# Designing a nanobody against a transposase family protein

The target is a transposase family protein from Gammaproteobacteria, possibly a single domain of it: MTWKVEYKLSDILLLTICAVISGAEGWEDIEDFGETHLDFLKQYGDFENGIPVHDTIARVVSCISP

The starting nanobody, numbered sequentially rather than by an antibody scheme: QVQLVESGGGLVQAGGSLRLSCAASGSIYAIPMSGWYRQAPGKERELVAAIDVIGRIDYADSVKGRFTISRDNAKNTVYLQMNSLKPEDTAVYYCNFLILSRRGGSLRLDEYWGKGTPVTVSS

Computed backbone of the complex, before any changes:
Amino acid sequence: MTWKVEYKLSDILLLTICAVISGAEGWEDIEDFGETHLDFLKQYGDFENGIPVHDTIARVVSCISP
Amino acid sequence: QVQLVESGGGLVQAGGSLRLSCAASGSIYAIPMSGWYRQAPGKERELVAAIDVIGRIDYADSVKGRFTISRDNAKNTVYLQMNSLKPEDTAVYYCNFLILSRRGGSLRLDEYWGKGTPVTVSS
């Protein structure tokens, strides 16, 4: 282990849900929403390391989706 | 809580082959992505190959057709088969895992890097 970038699953889900409700289309829109609304998201989640890149969001959501 | 074990490097003549392995163990819920990077002395670390949970595979242009990435989900192990090796492939090779694990009552996504496996290709 040399270094890590840490995201909570609950934060990724919160981001995704808020973005989709706000009209996001696709993973790049979800990332853009998160970067634009980070202060709002931090009221409800941790986001200690900011917003993941869109491919990371997609990969994580795919792991938890049947 | 996650440990990575790398193997398979060494010295080989140009045109030869090597197979690198990297096994992840510990408290692992899922592995959304894994892959290999390399770093030659005095150069930046560069992507060699990556494979993700949705079946996407990515190779550096310099290794396409010569290297093959694969993974064994039952063993949480990623492999790099390196064929037709060239002196330009000389580098330290690092395995890389994106791992979803339970920590402190929540699932967390973390990135893990191996210690590095030296590969030397002599002409």

All structures and binding effects here are computed predictions, not measurements.

## CDR1 at the target helix, CDR3 along the target strand

Is complex formation predicted to be favoured or disfavoured by P32→M, which replaces a CDR1 proline resting on target R59 and C63?

Disfavoured. The variant has no reliable pose, so its contacts are unknown. Proline's compact ring may suit this spot better than a long, flexible side chain. The starting design remains the template, the best design so far, on which each variant is built.

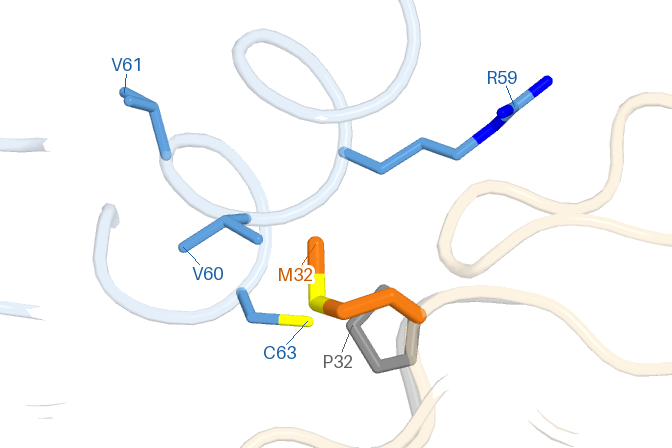
P32→M laid onto the earlier design's pose near target R59, V60, V61 and C63, with the old side chain gray, the new one orange and target residues blue. These views use one predicted model apiece and draw its polar contacts as dashes; the description keeps to bonds found in a majority of the models.

What is the expected affinity change for L107→G in CDR3, where leucine lies against target L9 and shares a backbone hydrogen bond with it?

A decrease, with no dependable pose. Glycine has no side chain to set against L9 and probably loosens the backbone, so leucine stays.

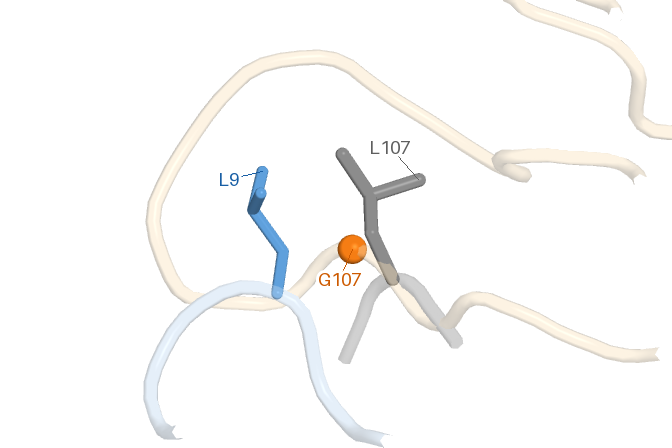
L107→G beside target L9.

Is D110→H, which changes a CDR3 aspartate pressed against target E6, a predicted improvement over the template?

Yes, an improvement. Histidine touches both W3 and E6 on the target strand, and the gain plausibly comes from no longer holding two negative charges together. H110 joins the template.

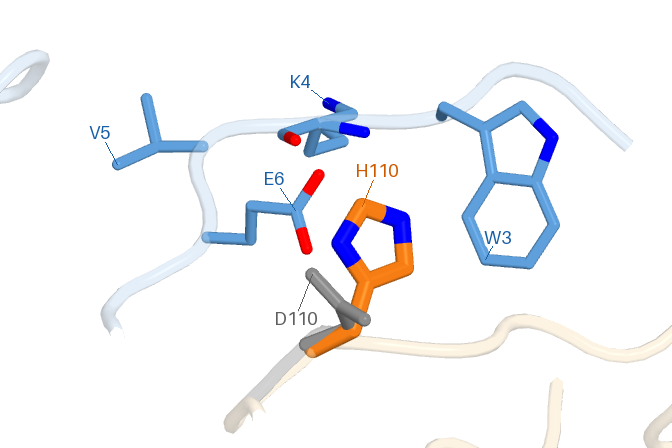
D110→H with target W3, K4, V5 and E6.

Do S34→P, R108→V and L109→I improve modelled complementarity? In CDR1, S34 has no lasting target contact. In CDR3, R108 leans on target K8, while L109 touches target Y7 and V60 and pairs its backbone with Y7.

Yes, predicted binding improves, and all three carry forward. P34 grazes target R59, V108 meets E6, and I109 keeps the backbone bond while touching L9 and V60. The pose shifts: binder A30 and P32 let go of the helix, binder M33 gains C63 and a backbone bond to R59, and binder L4 bonds to target T2. Valine and isoleucine suit strands, and removing arginine beside lysine may ease repulsion, but no edit can be credited alone.

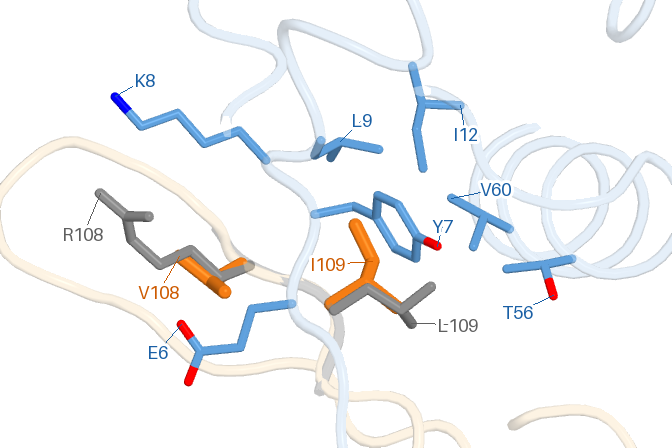
L109→I and R108→V among target E6, Y7, K8, L9, I12, T56 and V60.

## Around target R59 and the ends of the strand

If we swap in G35→M and Y112→F, does the modelled binder hold on any differently? G35 in CDR1 just brushes target R59, and Y112 in CDR3 covers target T2 and K4.

Yes, it loses much of its predicted hold and has no credible pose. Methionine may crowd R59, or the tyrosine hydroxyl may be missed. Neither edit is kept.

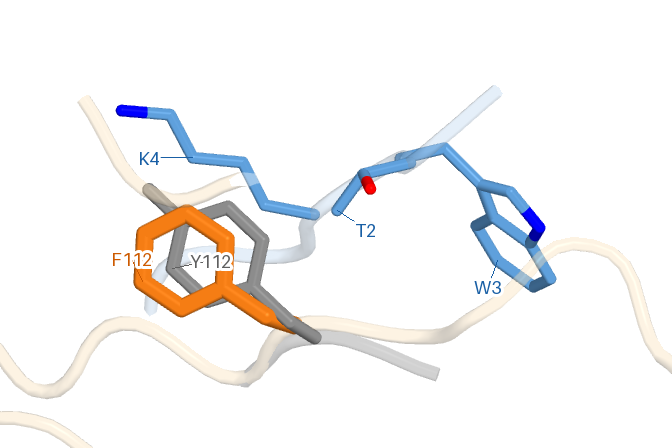
Y112→F near target T2, W3 and K4.

Is binding computed to be favoured by P34→A, L98→F and L107→Q? P34 skims target R59, CDR3's L98 sits on target T56 and R59, and L107 pairs with target L9.

Strongly disfavoured, leaving the template unchanged. No trustworthy pose emerges. A phenyl ring may be too large against the helix, though either of the other edits could be responsible.

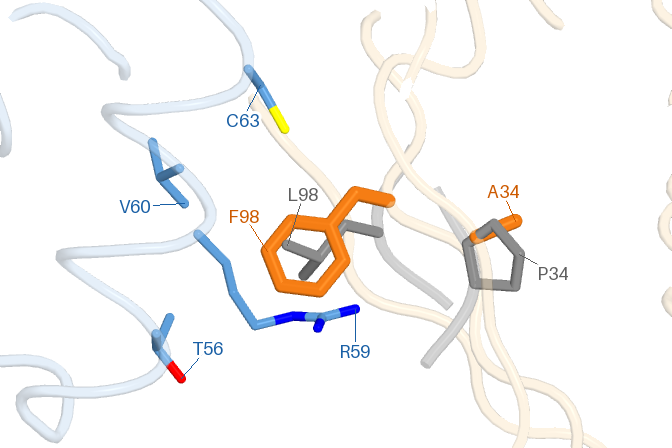
L98→F and P34→A near target T56, R59, V60 and C63.

What affinity change is expected from L100→I and L107→D in CDR3, where L100 makes no consistent contact and L107 lies against target L9?

An increase, and both enter the template. I100 reaches target C63, while D107 keeps the packing and backbone bond with L9. In the framework, binder Y37 gains hydrogen bonds to target T56 and binder L47 a backbone bond to D55, although binder E111 stops touching the V5 side of the strand through packing. The new nonpolar contact with C63 is a plausible contributor, but the edits are not tested separately.

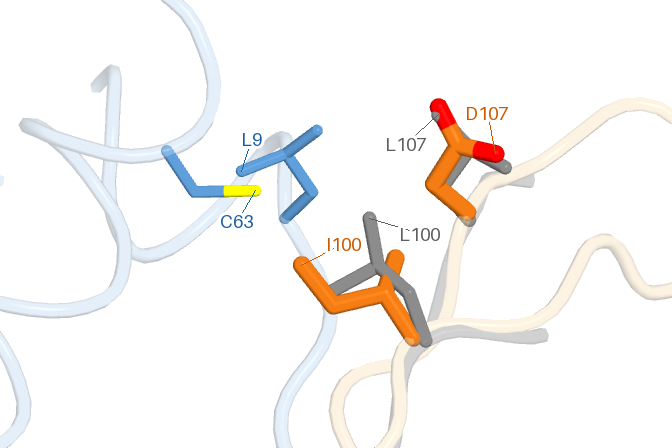
L107→D and L100→I with target L9 and C63.

## CDR3 between strand and helix

Does E111→Y improve on the template in prediction? This CDR3 glutamate pairs its backbone with target V5, and both touches and hydrogen-bonds to target T56.

No, it is a large step backward, and glutamate stays. Tyrosine keeps those contacts and adds packing on V5 and a hydrogen bond to target R59. However, binder Y37 loses its bonds to T56 and binder L47 comes off R59. The ring may disturb its neighbours, or the negative charge may be valuable near R59. More contacts at one residue need not mean a better interface.

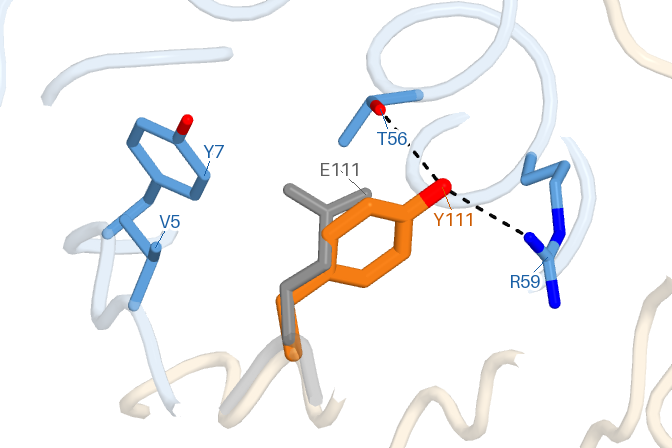
E111→Y among target V5, Y7, T56 and R59.

Is the modelled fit improved by the CDR3 edits R103→H, D107→F and E111→L? R103 has no stable target contact, D107 pairs with target L9, and E111 links target V5 and T56.

No, predicted binding worsens sharply, and all are dropped. H103 stays clear and F107 retains the L9 contacts. L111 keeps the backbone pairing and touches target Y7 and T56, but cannot hydrogen-bond to T56. Binder Y37 and L98 also lose helix contacts. Given E111→Y, losing glutamate is the likeliest cause.

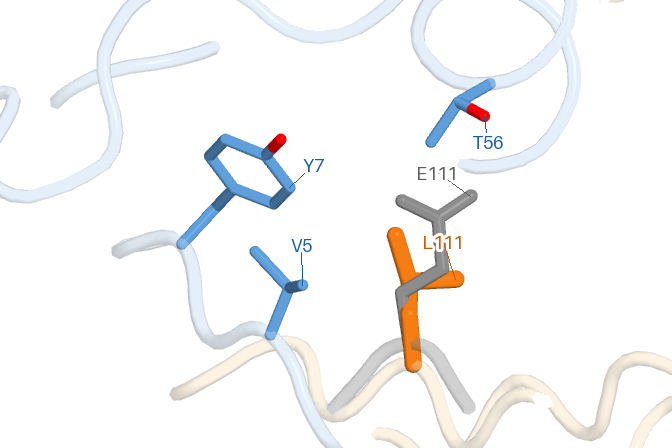
E111→L near target V5, Y7 and T56.

## Outer loop positions and CDR3 contacts

Does the computed hold change with A30→V in CDR1 and S101→L in CDR3, where neither original residue steadily touches the target?

Not really, so the template stands. Neither new side chain engages the target, which probably explains the result. Binder H110 and Y112 lose hydrogen bonds to target K4 at no evident cost.

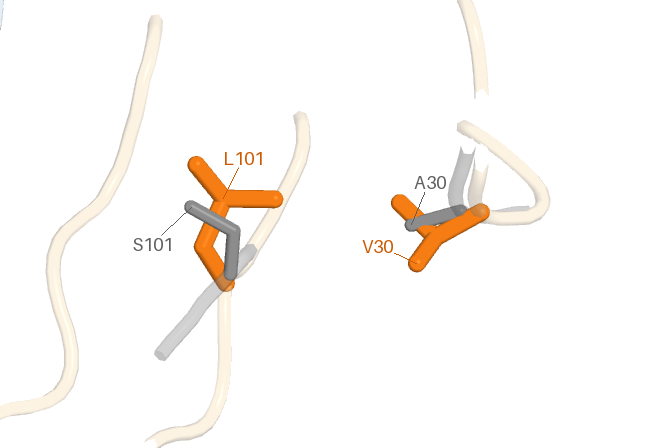
A30→V and S101→L, with no target residue close enough to be drawn.

Do N96→T, L98→I and R103→G in CDR3 favour the predicted complex? N96 hydrogen-bonds to target R59, L98 rests on target T56 and R59, and R103 is free of the target.

They disfavour it and are discarded. T96 keeps the hydrogen bond and G103 makes no contact, but I98 touches only R59. The K4 bonds vanish again, a loss the previous variant tolerated, so poorer packing on T56 or a floppier loop seems more likely.

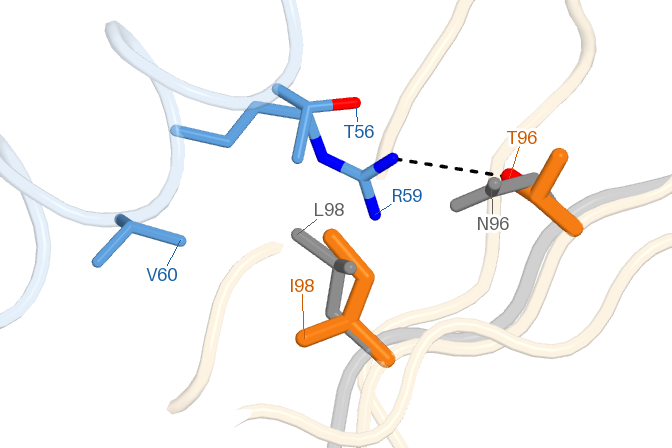
L98→I and N96→T against target T56, R59 and V60.

How is affinity expected to change with D107→Y, at the CDR3 position whose backbone and side chain meet target L9?

Not appreciably, and D107 remains. Tyrosine makes the same contacts, suggesting that backbone pairing matters more here than a particular side chain. Binder E111 regains packing on target V5, while binder Y37 and L47 lose bonds to target T56 and D55. Losing those bonds therefore cannot by itself explain E111→Y.

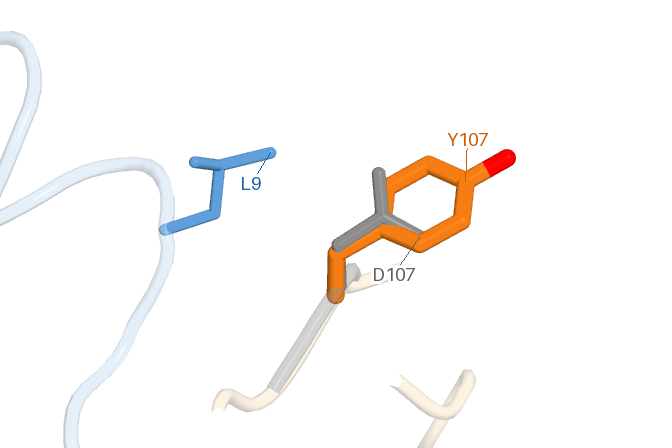
D107→Y beside target L9.

## The CDR1 and CDR2 face and the paired strand

Do P34→G, I109→V and Y112→R make a predicted improvement? P34 grazes target R59, I109 pairs with target Y7 and nestles among Y7, L9 and V60, and Y112 covers target T2 and K4, hydrogen-bonding to K4.

No, they are a major step backward and are set aside. G34 and R112 make no steady contact, while V109 keeps its backbone bond and touches target I12 and V60. The pose shifts, undoing the bonds from binder L4 to T2 and binder M33 to R59. Arginine may be repelled by K4, and proline may have braced the pose.

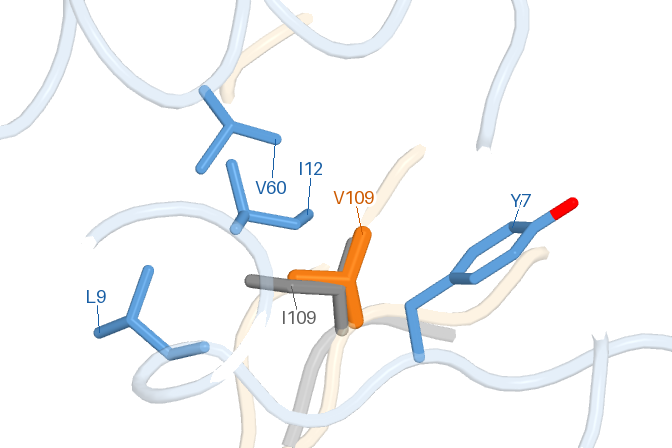
I109→V among target Y7, L9, I12 and V60.

Does modelled complementarity improve with G35→F, where glycine skims target R59, and A50→R, where a CDR2 alanine lies against it?

No, predicted binding becomes much worse, and neither is kept. F35 presses on R59, R50 finds no stable contact, and binder Y37 loses its hydrogen bonds to target T56 and R59. Added bulk and positive charge probably suit the space around this arginine poorly.

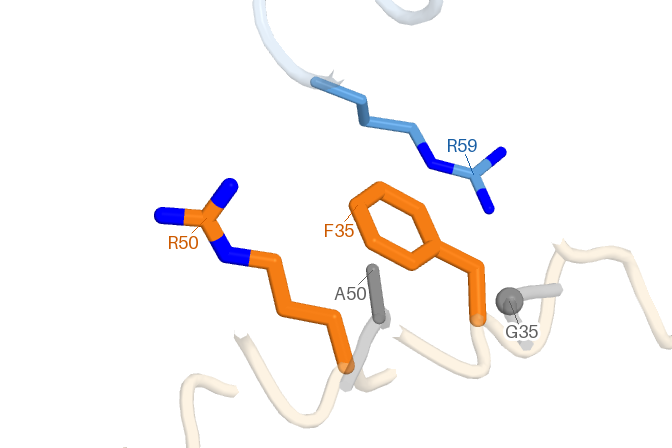
G35→F and A50→R around target R59.

Is the predicted hold different if I100→L, D107→L and I109→L restore three starting leucines? I100 touches target C63, D107 pairs with L9, and I109 contacts Y7, L9 and V60.

Yes, it weakens, so the template is retained. L107 keeps its contacts, but L100 loses C63, L109 loses L9, and binder Y37 loses a bond to target T56. Isoleucine's shape seems to fit better at one or both of 100 and 109.

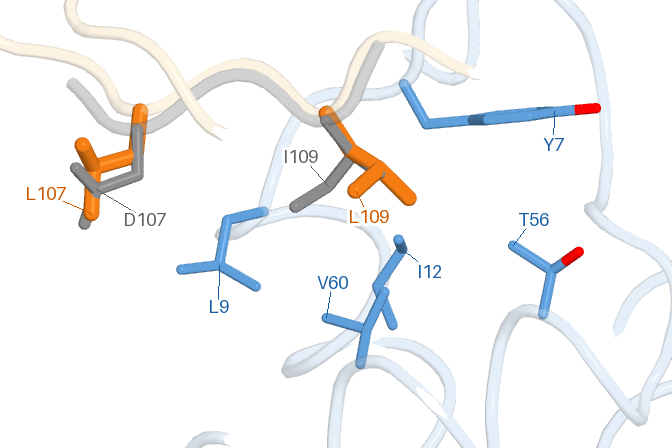
I109→L and D107→L near target Y7, L9, I12, T56 and V60.

Is the computed complex favoured by P34→A and Y112→N, replacing the proline at the edge of target R59 and the tyrosine over target T2 and K4?

It is heavily disfavoured, and both are dropped. A34 makes no lasting contact and N112 only brushes K4. The pose shifts, returning binder P32 to target R59 and C63 and breaking the backbone bonds of binder L4 and M33. This resembles the earlier variant that changed both positions, suggesting that one or both hold the pose.

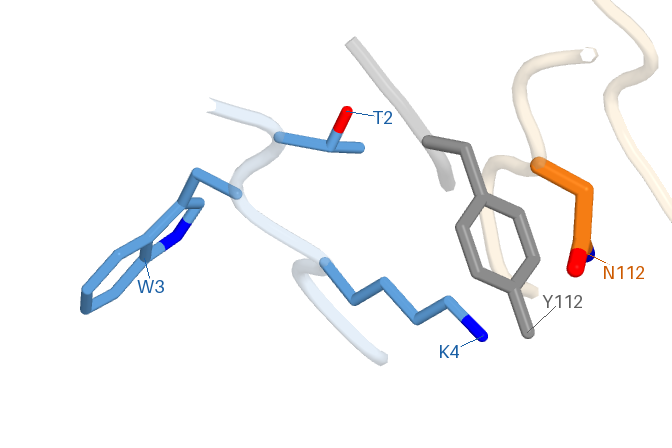
Y112→N beside target T2, W3 and K4.

What is the expected affinity change for A50→S, at the CDR2 alanine against target R59?

None to speak of, and alanine stays. Serine only just reaches R59, and binder Y37 and L47 lose bonds to target T56 and D55. Staying small may be enough here.

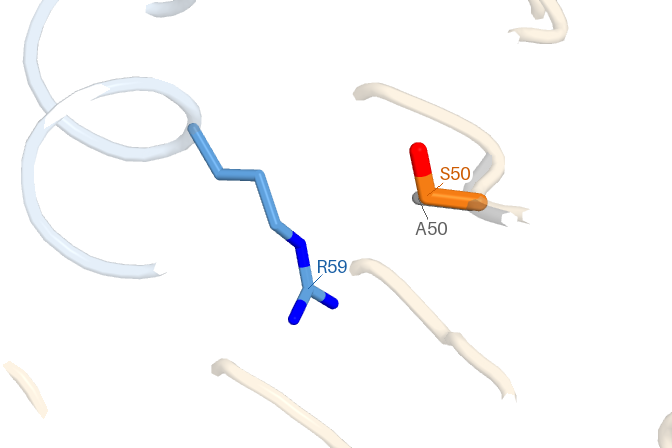
A50→S next to target R59.

Are P34→L, R56→S and Y112→R predicted to improve on the template? P34 lightly touches target R59, CDR2's R56 lightly touches target S62, and Y112 covers target T2 and K4.

No, they fall far behind and are not kept. Without a reliable pose, contacts cannot explain the result, though positions 34 and 112 again change together.

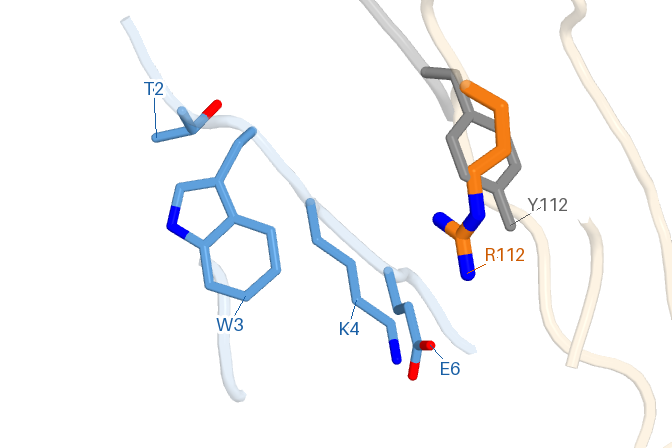
Y112→R near target T2, W3, K4 and E6.

Is the modelled fit improved by P34→L, A50→L and L98→N? All three original residues meet target R59, P34 only faintly, and L98 also touches target T56.

No, predicted binding worsens greatly, with no dependable pose, and the template stands. Two leucines may crowd R59 while asparagine removes nonpolar packing, but their effects cannot be separated.

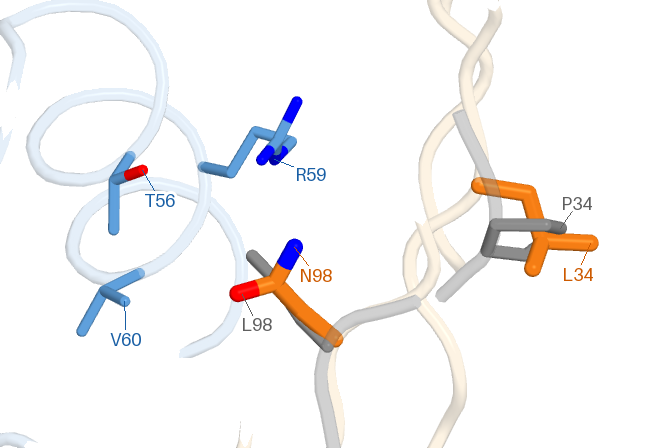
L98→N and P34→L near target T56, R59 and V60.

## What this target wants from a binder

The best design carries S34→P, L100→I, L107→D, R108→V, L109→I and D110→H. It is predicted to bind far better than the start, with moderate confidence in its interface.

Its sequence: QVQLVESGGGLVQAGGSLRLSCAASGSIYAIPMPGWYRQAPGKERELVAAIDVIGRIDYADSVKGRFTISRDNAKNTVYLQMNSLKPEDTAVYYCNFLIISRRGGSDVIHEYWGKGTPVTVSS

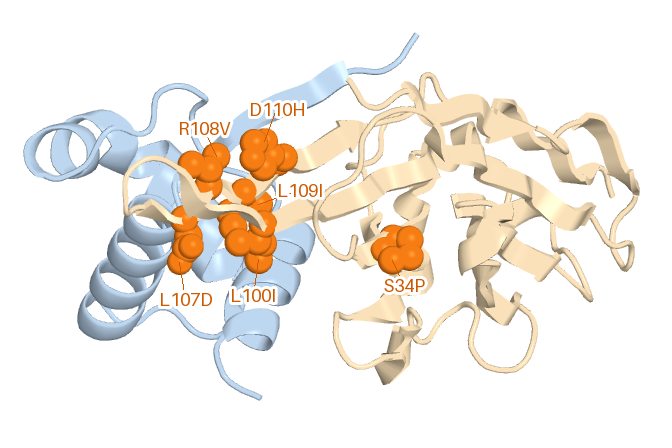
The whole final complex, with the target pale blue, the binder pale orange and side chains that differ from the start as orange spheres.

The predictions favour a CDR3 that runs along the target strand, with binder 107, 109, 111 and 113 pairing their backbones with target L9, Y7, V5 and W3. Position 107 accepts aspartate or tyrosine but fares poorly as glycine. Isoleucine at 109 fits among target Y7, L9 and V60, histidine at 110 is preferred to an acid beside target E6, and 111 favours glutamate over tyrosine.

On the helix, the models favour I100 against target C63, L98 against T56 and R59, and polar partners for R59 at binder Y37 and N96. They argue against bulk or positive charge at binder 35 and 50. P34 and Y112 look worth keeping, though neither is ever changed alone, and adding nonpolar bulk at 30 and 101 brings no predicted gain.